Side-chain swaps in a nanobody against a bacterial GCN5-related N-acetyltransferase

The nanobody covered the N-terminal strand of a bacterial GCN5-related N-acetyltransferase and a neighbouring helix bearing both hydrophobic and charged side chains. CDR3 ran along the strand, while CDR1 and CDR2 met the helix. All structures and effects described here were computed, and none was confirmed by experiment.

Target sequence: MAIDIVIRDAEKKDLAAVIKIDADISIGVYGSVVDKKAYWQEIFDYYVLREKDKRVFLVAEEGGEVAGFIVGEARAWEFGSPLCGWVFAVEVSPARRTHGVGQMLFKAICDKLRQTGVSTIRTMVETDNKVTLSFYRSQGMRTGKHIELEMQI

Starting nanobody, the initial lead: QVQLVESGGGLVQAGGSLRLACIASGRTSDIFVTAWFRQAPGKEREFVAAIYLASGNTYYGESVKGRFTISRDNAKNTVYLQMNRLKPEDTAVYFCAASDKYLTNTSREKYYSFWGQGTQVTVSS

A model of the two together, with the target as the first chain:
């Protein structure tokens, strides 16, 4: 039995579902409380509610319900090279992960980012996040040539 | 806003060929996929073919597979339907449709937001 999946631009009304999906994924995290509502409101302000020039926020609908989302943008990356597509986040409701939602979201954002003129897609994955890493590898991504460095300022 | 205009319809003998064109204007960068549907008198609208504009991936209804070819010319904002070995049962009004959504099932007309007015194809025996 095939279930139709429809990928579209995120809208203001999708915020509650995005927050819920992220909360469901974070079940069991201990040690600190992060204001996820404020966080996702800020992300929506930047990627959904501003003029959409090179920013992309897509949601997947399955049976009329939001089942997942993906966020990205065309941006500078390597100094002296063309802009690249940057995939910032991908999340799929745990109840729907076997329905191919993540793959469809990735294909759709690649199409959207390609339309901005980029030909390379990049992302970052936390070193212990094997699930997300496995997902990106299954889509054809491989380890690049750059190392992430950070410092508190 | 996207507008679609079909052309290329007409009368043709069975076994012949026709090439339909669908020219898009307006916010054409919003389109993921363009499709052809057809409707014979007294029948429900039937999926014919679809093409994803960025990748070029194509999909066909079973009744036309092997005989029809969908293609695109993105520089001209045009999608074509080449119809070969036409049969009387191909007689219908052919509609161009476009979607600003990425779809798992390109054959469902309800996911297409933009529609042309249609062009008549008549295949005589």
């Amino acid at each position: 039995m095939a279930i139709d999946i429809v990928i579209r631009d995120a809208e203001k009304k999708d915020l509650a579902a995005v927050i819920k999906i992220d909360a469901d994924i974070s079940i069991g995290v201990y040690g600190s409380v992060v204001d996820k509502k404020a966080y996702w409101q800020e992300i929506f302000d930047y990627y959904v509610l501003r003029e959409k020039d090179k920013r992309v926020f897509l949601v997947a609908e399955e049976g009329g319900e939001v089942a997942g989302f993906i966020v990205g943008e065309a941006r500078a990356w390597e100094f002296g090279s063309p802009l690249c597509g940057w995939v910032f986040a991908v999340e799929v409701s745990p109840a729907r992960r076997t329905h191919g939602v993540g793959q469809m979201l990735f294909k759709a954002i690649c199409d959207k980012l390609r339309q901005t003129g980029v030909s390379t897609i990049r992302t970052m994955v936390e070193t212990d996040n094997k699930v997300t890493l496995s997902f990106y590898r299954s889509q054809g991504m491989r380890t690049g040539k750059h190392i992430e460095l950070e410092m508190q300022i | 806003q996207v507008q679609l205009v079909e052309s290329g319809g007409g009368l043709v003998q069975a076994g012949g060929s026709l090439r339909l064109a669908c020219i898009a204007s307006g916010r054409t960068s919003d389109i993921f996929v363009t499709a052809w549907f057809r409707q014979a008198p007294g029948k429900e609208r039937e999926f014919v073919a679809a093409i994803y504009l960025a990748s070029g991936n194509t999909y066909y209804g079973e009744s036309v597979k092997g005989r029809f070819t969908i293609s695109r010319d993105n520089a001209k904002n045009t999608v074509y339907l080449q119809m070969n070995r036409l049969k009387p049962e191909d007689t219908a009004v052919y509609f161009c449709a476009a979607s600003d959504k990425y779809l798992t099932n390109t054959s469902r007309e309800k996911y297409y937001s933009f529609w042309g007015q249609g062009t008549q194809v008549t295949v005589s025996s």

Residues are numbered sequentially along each chain, without an antibody numbering scheme. Every swap was made in the nanobody, and each variant was compared with the current lead.

(1) The first variant had lysine in place of Tyr102, serine in place of Thr104 and histidine in place of Arg108. Tyr102 and Thr104 had made backbone hydrogen bonds with target Ile7 and Ile5, respectively, and Arg108 a salt bridge with target Asp4. Predicted affinity decreased sharply. No reliable binding arrangement emerged, and the loss could not be assigned to one swap.

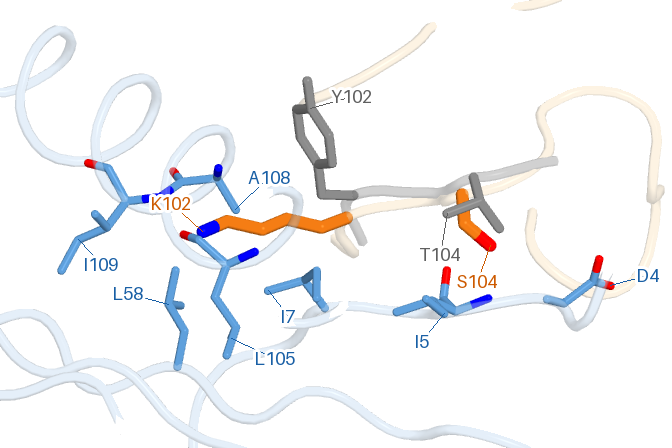
Lysine for Tyr102 and serine for Thr104, overlaid on the earlier pose near target Ile5, Ile7 and Ala108, with old side chains gray, new ones orange and target residues blue. Only one of the repeated predictions is pictured each time, with dashes for its possible hydrogen bonds; some don't hold up in repeat predictions, and the text doesn't count them.

(2) Lysine in place of Arg108, the partner of target Asp4, was tested alone. Predicted affinity was essentially unchanged, and the lead stayed. Lysine kept the salt bridge, suggesting that either positive side chain suited this acidic spot.

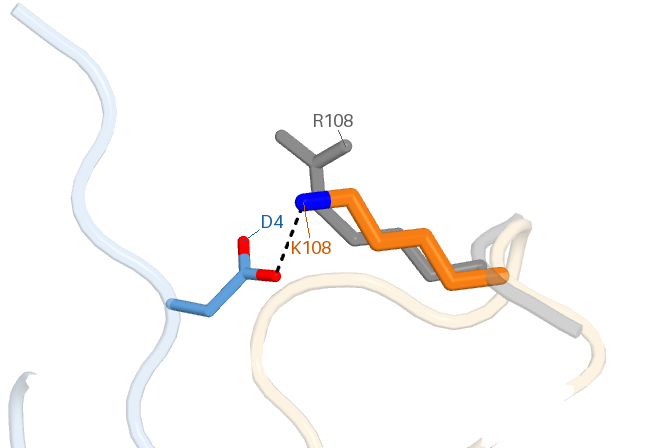
Lysine for Arg108 beside target Asp4.

(3) Lysine in place of Phe32 was combined with tyrosine in place of Lys101 and tryptophan in place of Thr104. The old residues had touched target Asp111 and Lys112, Val6, and Ile5 and Met104, respectively. The predicted loss was large. The complex was too uncertain to interpret, though tryptophan may have crowded the strand.

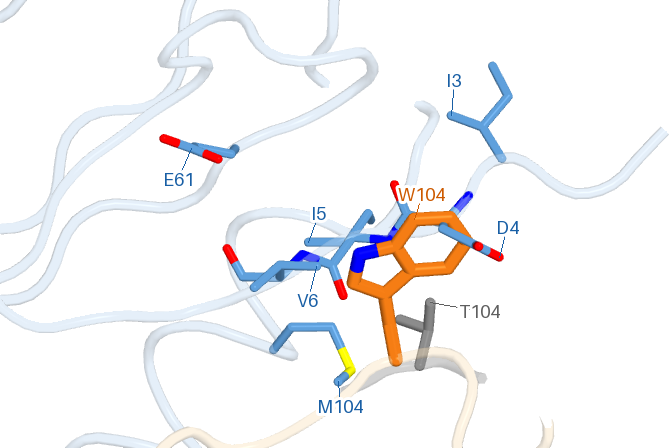
Tryptophan for Thr104, overlaid on the earlier pose near target Ile5 and Met104.

(4) This variant carried arginine in place of Ser29, proline in place of Leu53 and serine in place of Ala54. Ser29 had grazed target Gln115, Leu53 had no consistent contact, and Ala54 had rested against target Asp111. Predicted affinity increased greatly, and all three swaps entered the current lead. Ser54 added a hydrogen bond to target Arg114, while Arg29 only brushed target Lys112 and Gln115 and Pro53 had no regular partner. The new bond plausibly helped, but no swap was isolated.

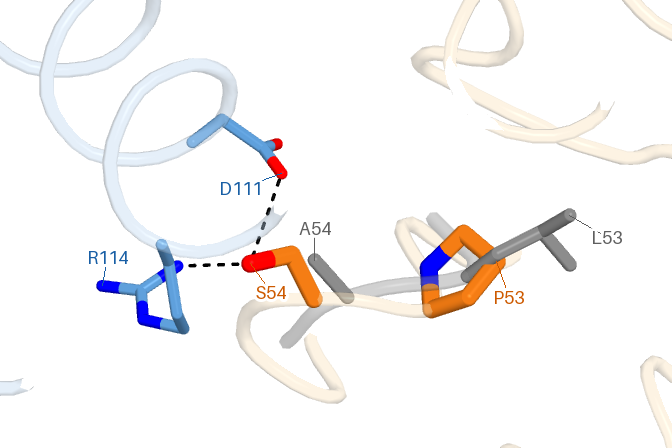
Serine for Ala54 and proline for Leu53, with target Asp111 and Arg114.

(5) Next came serine in place of Arg29, threonine in place of Asp30 and phenylalanine in place of Lys101. The first two old residues had skimmed target Lys112 and Gln115, and Lys101 had lain against target Val6. The predicted effect was strongly negative. Without a dependable model of the complex, the cause remained open.

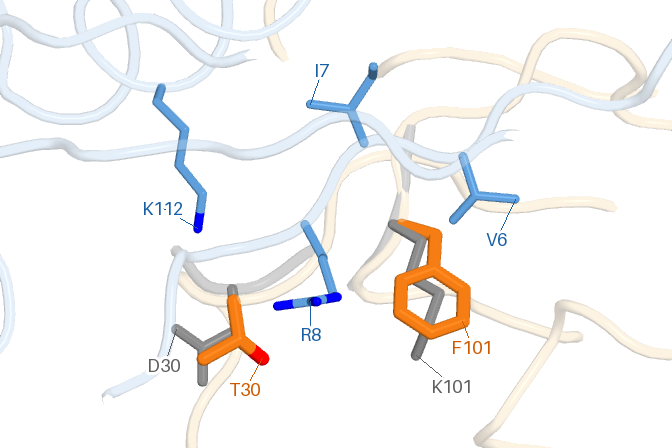
Phenylalanine for Lys101 and threonine for Asp30, with target Val6, Arg8 and Lys112.

(6) Methionine was put in place of Leu103, which had rested on target Val6. There was no clear predicted gain or loss, so leucine stayed. Methionine made only glancing contact with target Ile5, Val6 and Met104, implying that a snug fit here mattered little.

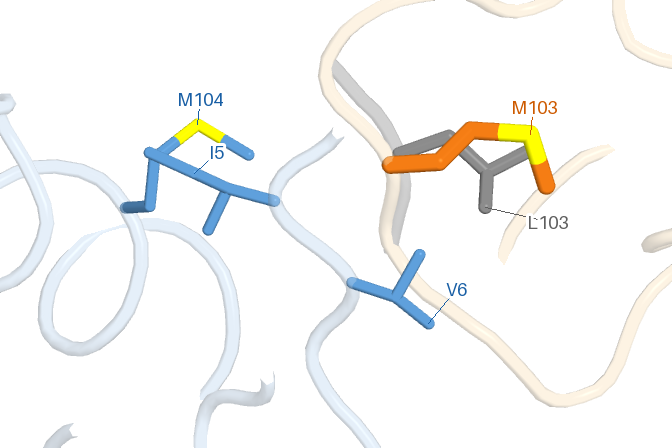
Methionine for Leu103 near target Ile5, Val6 and Met104.

(7) Aspartate was tried in place of Ser54, which had touched target Asp111 and hydrogen-bonded to target Arg114. Predicted affinity decreased. Aspartate bonded to target Gln115 instead and brought its negative charge close to target Asp111. Repulsion and the missing arginine bond probably outweighed the new contact.

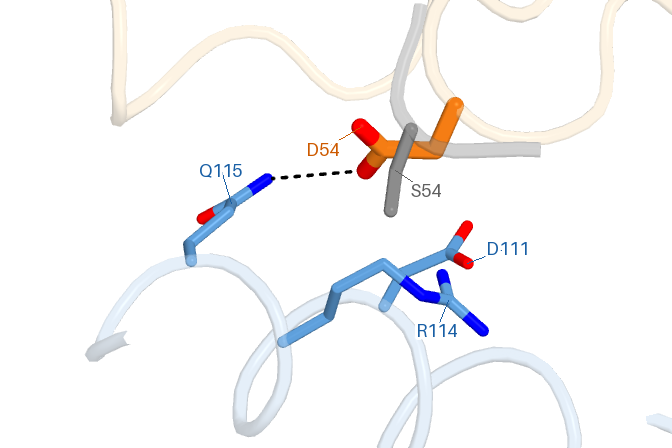
Aspartate for Ser54 among target Asp111, Arg114 and Gln115.

(8) This variant had leucine in place of Tyr111, which had hydrogen-bonded to target Asp4 and lain against both it and target Val6. A large predicted loss followed. Leucine touched only Asp4, and nanobody Tyr102 lost contact with target Met104, although nanobody Ser54 gained a bond to the backbone of target Asp111. Leucine apparently lacked both the hydroxyl and the reach that this site favored.

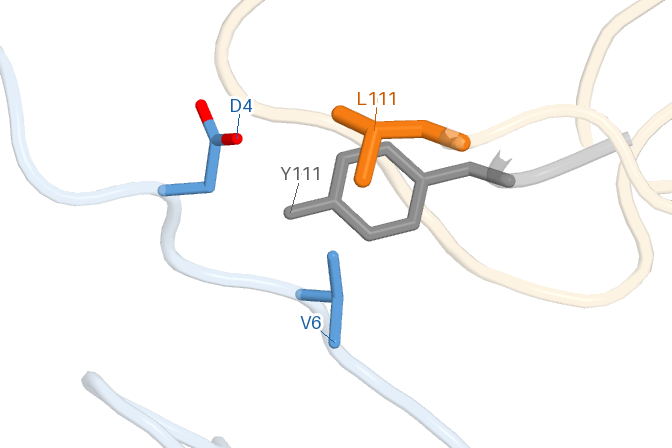
Leucine for Tyr111 beside target Asp4 and Val6.

(9) Serine in place of Thr104 was tested alone. Threonine had bonded to the backbone of target Ile5 through both its main chain and its hydroxyl, and had touched target Met104. The predicted effect was positive, and this variant became the current lead. Serine kept all these contacts, so they did not explain the benefit of removing a methyl group.

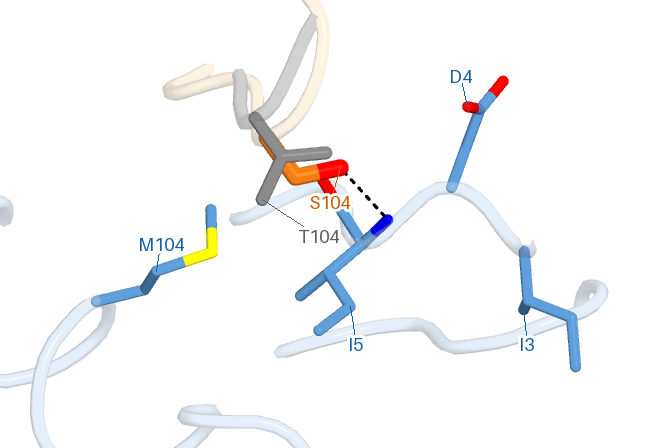
Serine for Thr104 beside target Ile5 and Met104.

(10) Lysine in place of Arg29 accompanied valine in place of Leu103 and aspartate in place of Ser104. In the current lead, Arg29 now formed a salt bridge with target Asp53, Leu103 touched target Val6, and Ser104 bonded twice to target Ile5. Predicted affinity decreased steeply. Lysine kept the bridge and valine the contact, and new bonds joined nanobody Lys29 to target Lys112 and nanobody Ser54 to target Asp111. Aspartate, however, retained only the main-chain bond to Ile5, making it the likeliest cause, though an unproven one.

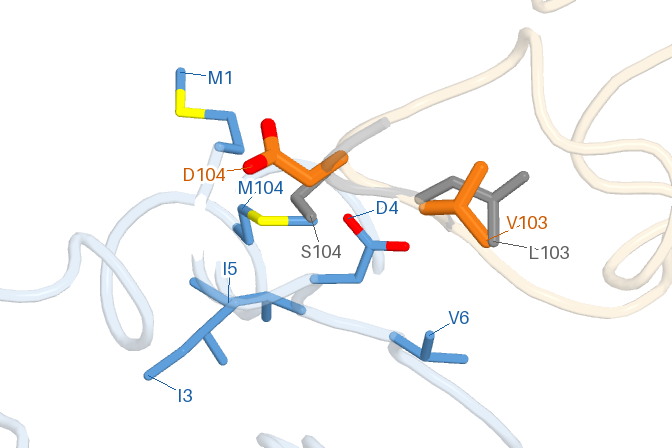
Aspartate for Ser104 and valine for Leu103, with target Asp4, Ile5, Val6 and Met104.

(11) The swaps were isoleucine in place of Arg29, threonine in place of Ser54 and leucine in place of Tyr111. The old residues had engaged target Asp53, Arg114 and Asp4, respectively. The result was a large predicted loss, with no trustworthy placement of the nanobody. Given variant 8, leucine probably contributed.

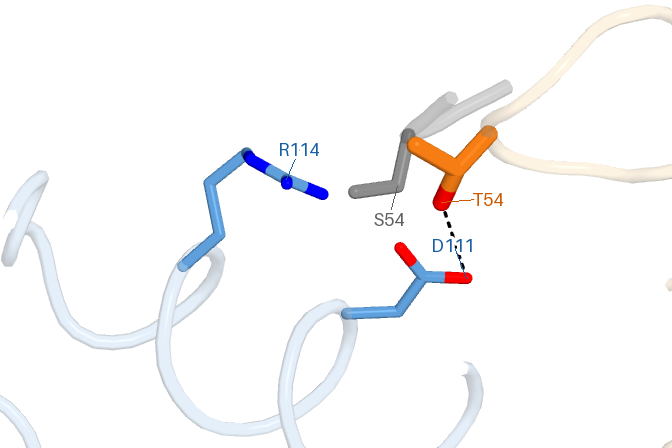
Threonine for Ser54 near target Asp111 and Arg114.

(12) Histidine was placed instead of Phe32, whose ring had covered target Ala108, Asp111 and Lys112. The predicted effect was negative. Histidine touched only Lys112, with a hydrogen bond. Nanobody Tyr102 traded target Met104 for Asp111 and Lys112, nanobody Ile31 lost its backbone bond to target Gln115, and nanobody Ser54 no longer rested on target Asp111. The smaller, more polar ring seemed to fit the helix less well.

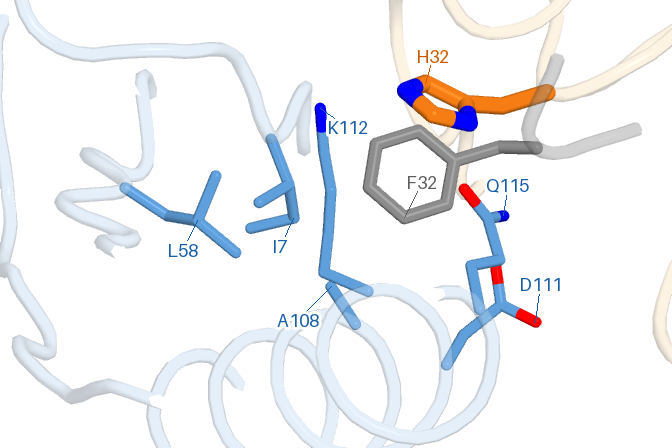
Histidine for Phe32 near target Ala108, Asp111 and Lys112.

(13) Alanine in place of Ser104 removed the hydroxyl that had bonded to the backbone of target Ile5. Predicted affinity decreased. The main-chain bond and the contacts with target Ile5 and Met104 survived, but nanobody Arg108 sat less closely against target Asp4. Small size alone appeared insufficient, since serine's hydroxyl offered a second tie to the strand.

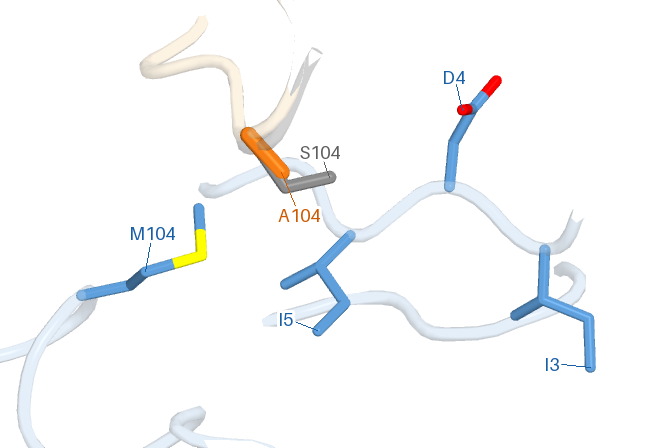
Alanine for Ser104 beside target Asp4, Ile5 and Met104.

(14) This variant combined serine in place of Phe32, aspartate in place of Ser54 and threonine in place of Tyr111. Phe32 and Ser54 had contacted the target helix around Asp111, and Tyr111 had contacted target Asp4 and Val6. The predicted loss was severe, and the binding geometry was unresolved. Each position had already proved sensitive to a single swap, so several may have contributed.

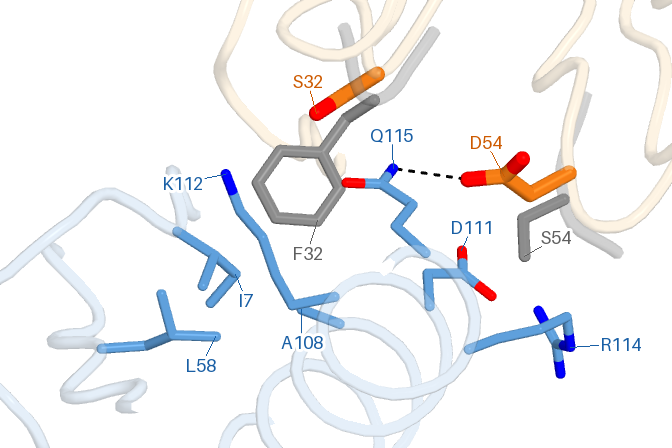
Serine for Phe32 and aspartate for Ser54, with target Ala108, Asp111, Lys112 and Arg114.

(15) Leucine in place of Tyr111, the hydrogen-bonding partner of target Asp4, was retested in the lead carrying Ser104. The predicted effect was again negative, though less so than in variant 8. This time leucine touched both target Asp4 and Val6, while nanobody Lys101 reached target Arg8 and nanobody Ser54 bonded to the backbone of target Asp111. The bond to Asp4 was missing in both tests, pointing to the value of tyrosine's hydroxyl.

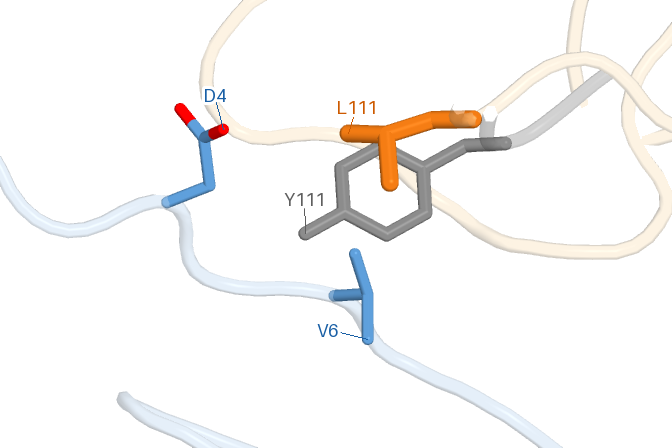
Leucine for Tyr111 with target Asp4 and Val6.

(16) Serine in place of Arg29 and leucine in place of Pro53 restored two starting residues, alongside glycine in place of Ser54. Arg29 had paired with target Asp53, Pro53 had no stable partner, and Ser54 had engaged target Asp111 and Arg114. Predicted affinity decreased greatly. The salt bridge disappeared, and glycine bonded to Arg114 through its backbone but no longer touched Asp111. These losses, or greater CDR2 flexibility, could have been responsible.

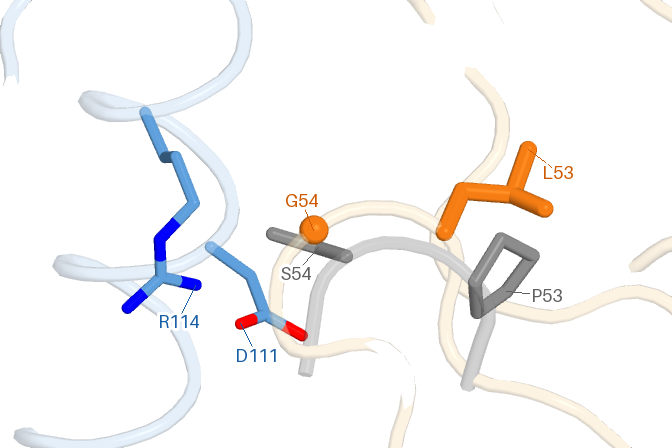
Glycine for Ser54 and leucine for Pro53, with target Asp111 and Arg114.

The best design was variant 9, carrying Arg29, Pro53, Ser54 and Ser104. It showed a large predicted gain over the start, and its interface was modelled with moderate confidence.

Final nanobody: QVQLVESGGGLVQAGGSLRLACIASGRTRDIFVTAWFRQAPGKEREFVAAIYPSSGNTYYGESVKGRFTISRDNAKNTVYLQMNRLKPEDTAVYFCAASDKYLSNTSREKYYSFWGQGTQVTVSS

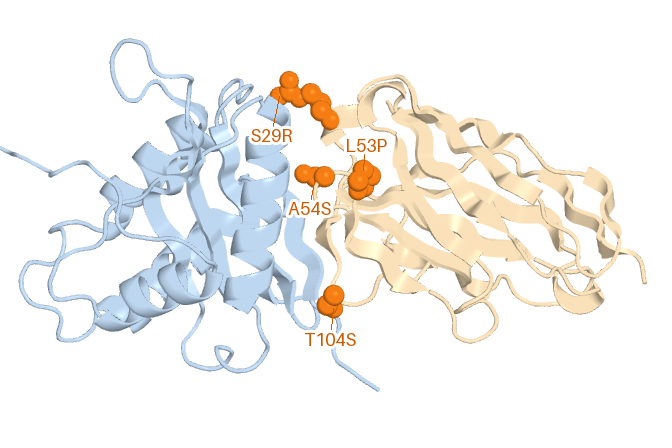
The final complex, with the target pale blue, the nanobody pale orange and side chains differing from the start as orange spheres.

Along the target strand, the predictions favored a CDR3 that paired its backbone with Ile5 and Ile7. Nanobody position 104 did best with a small hydroxyl side chain, serine ahead of both threonine and alanine. Target Asp4 was well served by tyrosine at nanobody position 111 and arginine or lysine at 108, while position 103 accepted leucine or methionine. Nanobody Tyr102 bridged target Ile7 and the helix, but was never changed alone.

On the helix, the predictions favored a hydrophobic ring at nanobody position 32 and neutral serine at 54, within reach of target Arg114. Nanobody Arg29, paired with target Asp53, and Pro53 were supported only in combination with other swaps. The choices to avoid were a negative charge beside target Asp111, histidine at nanobody position 32, and loss of the hydroxyl at nanobody position 104 or 111.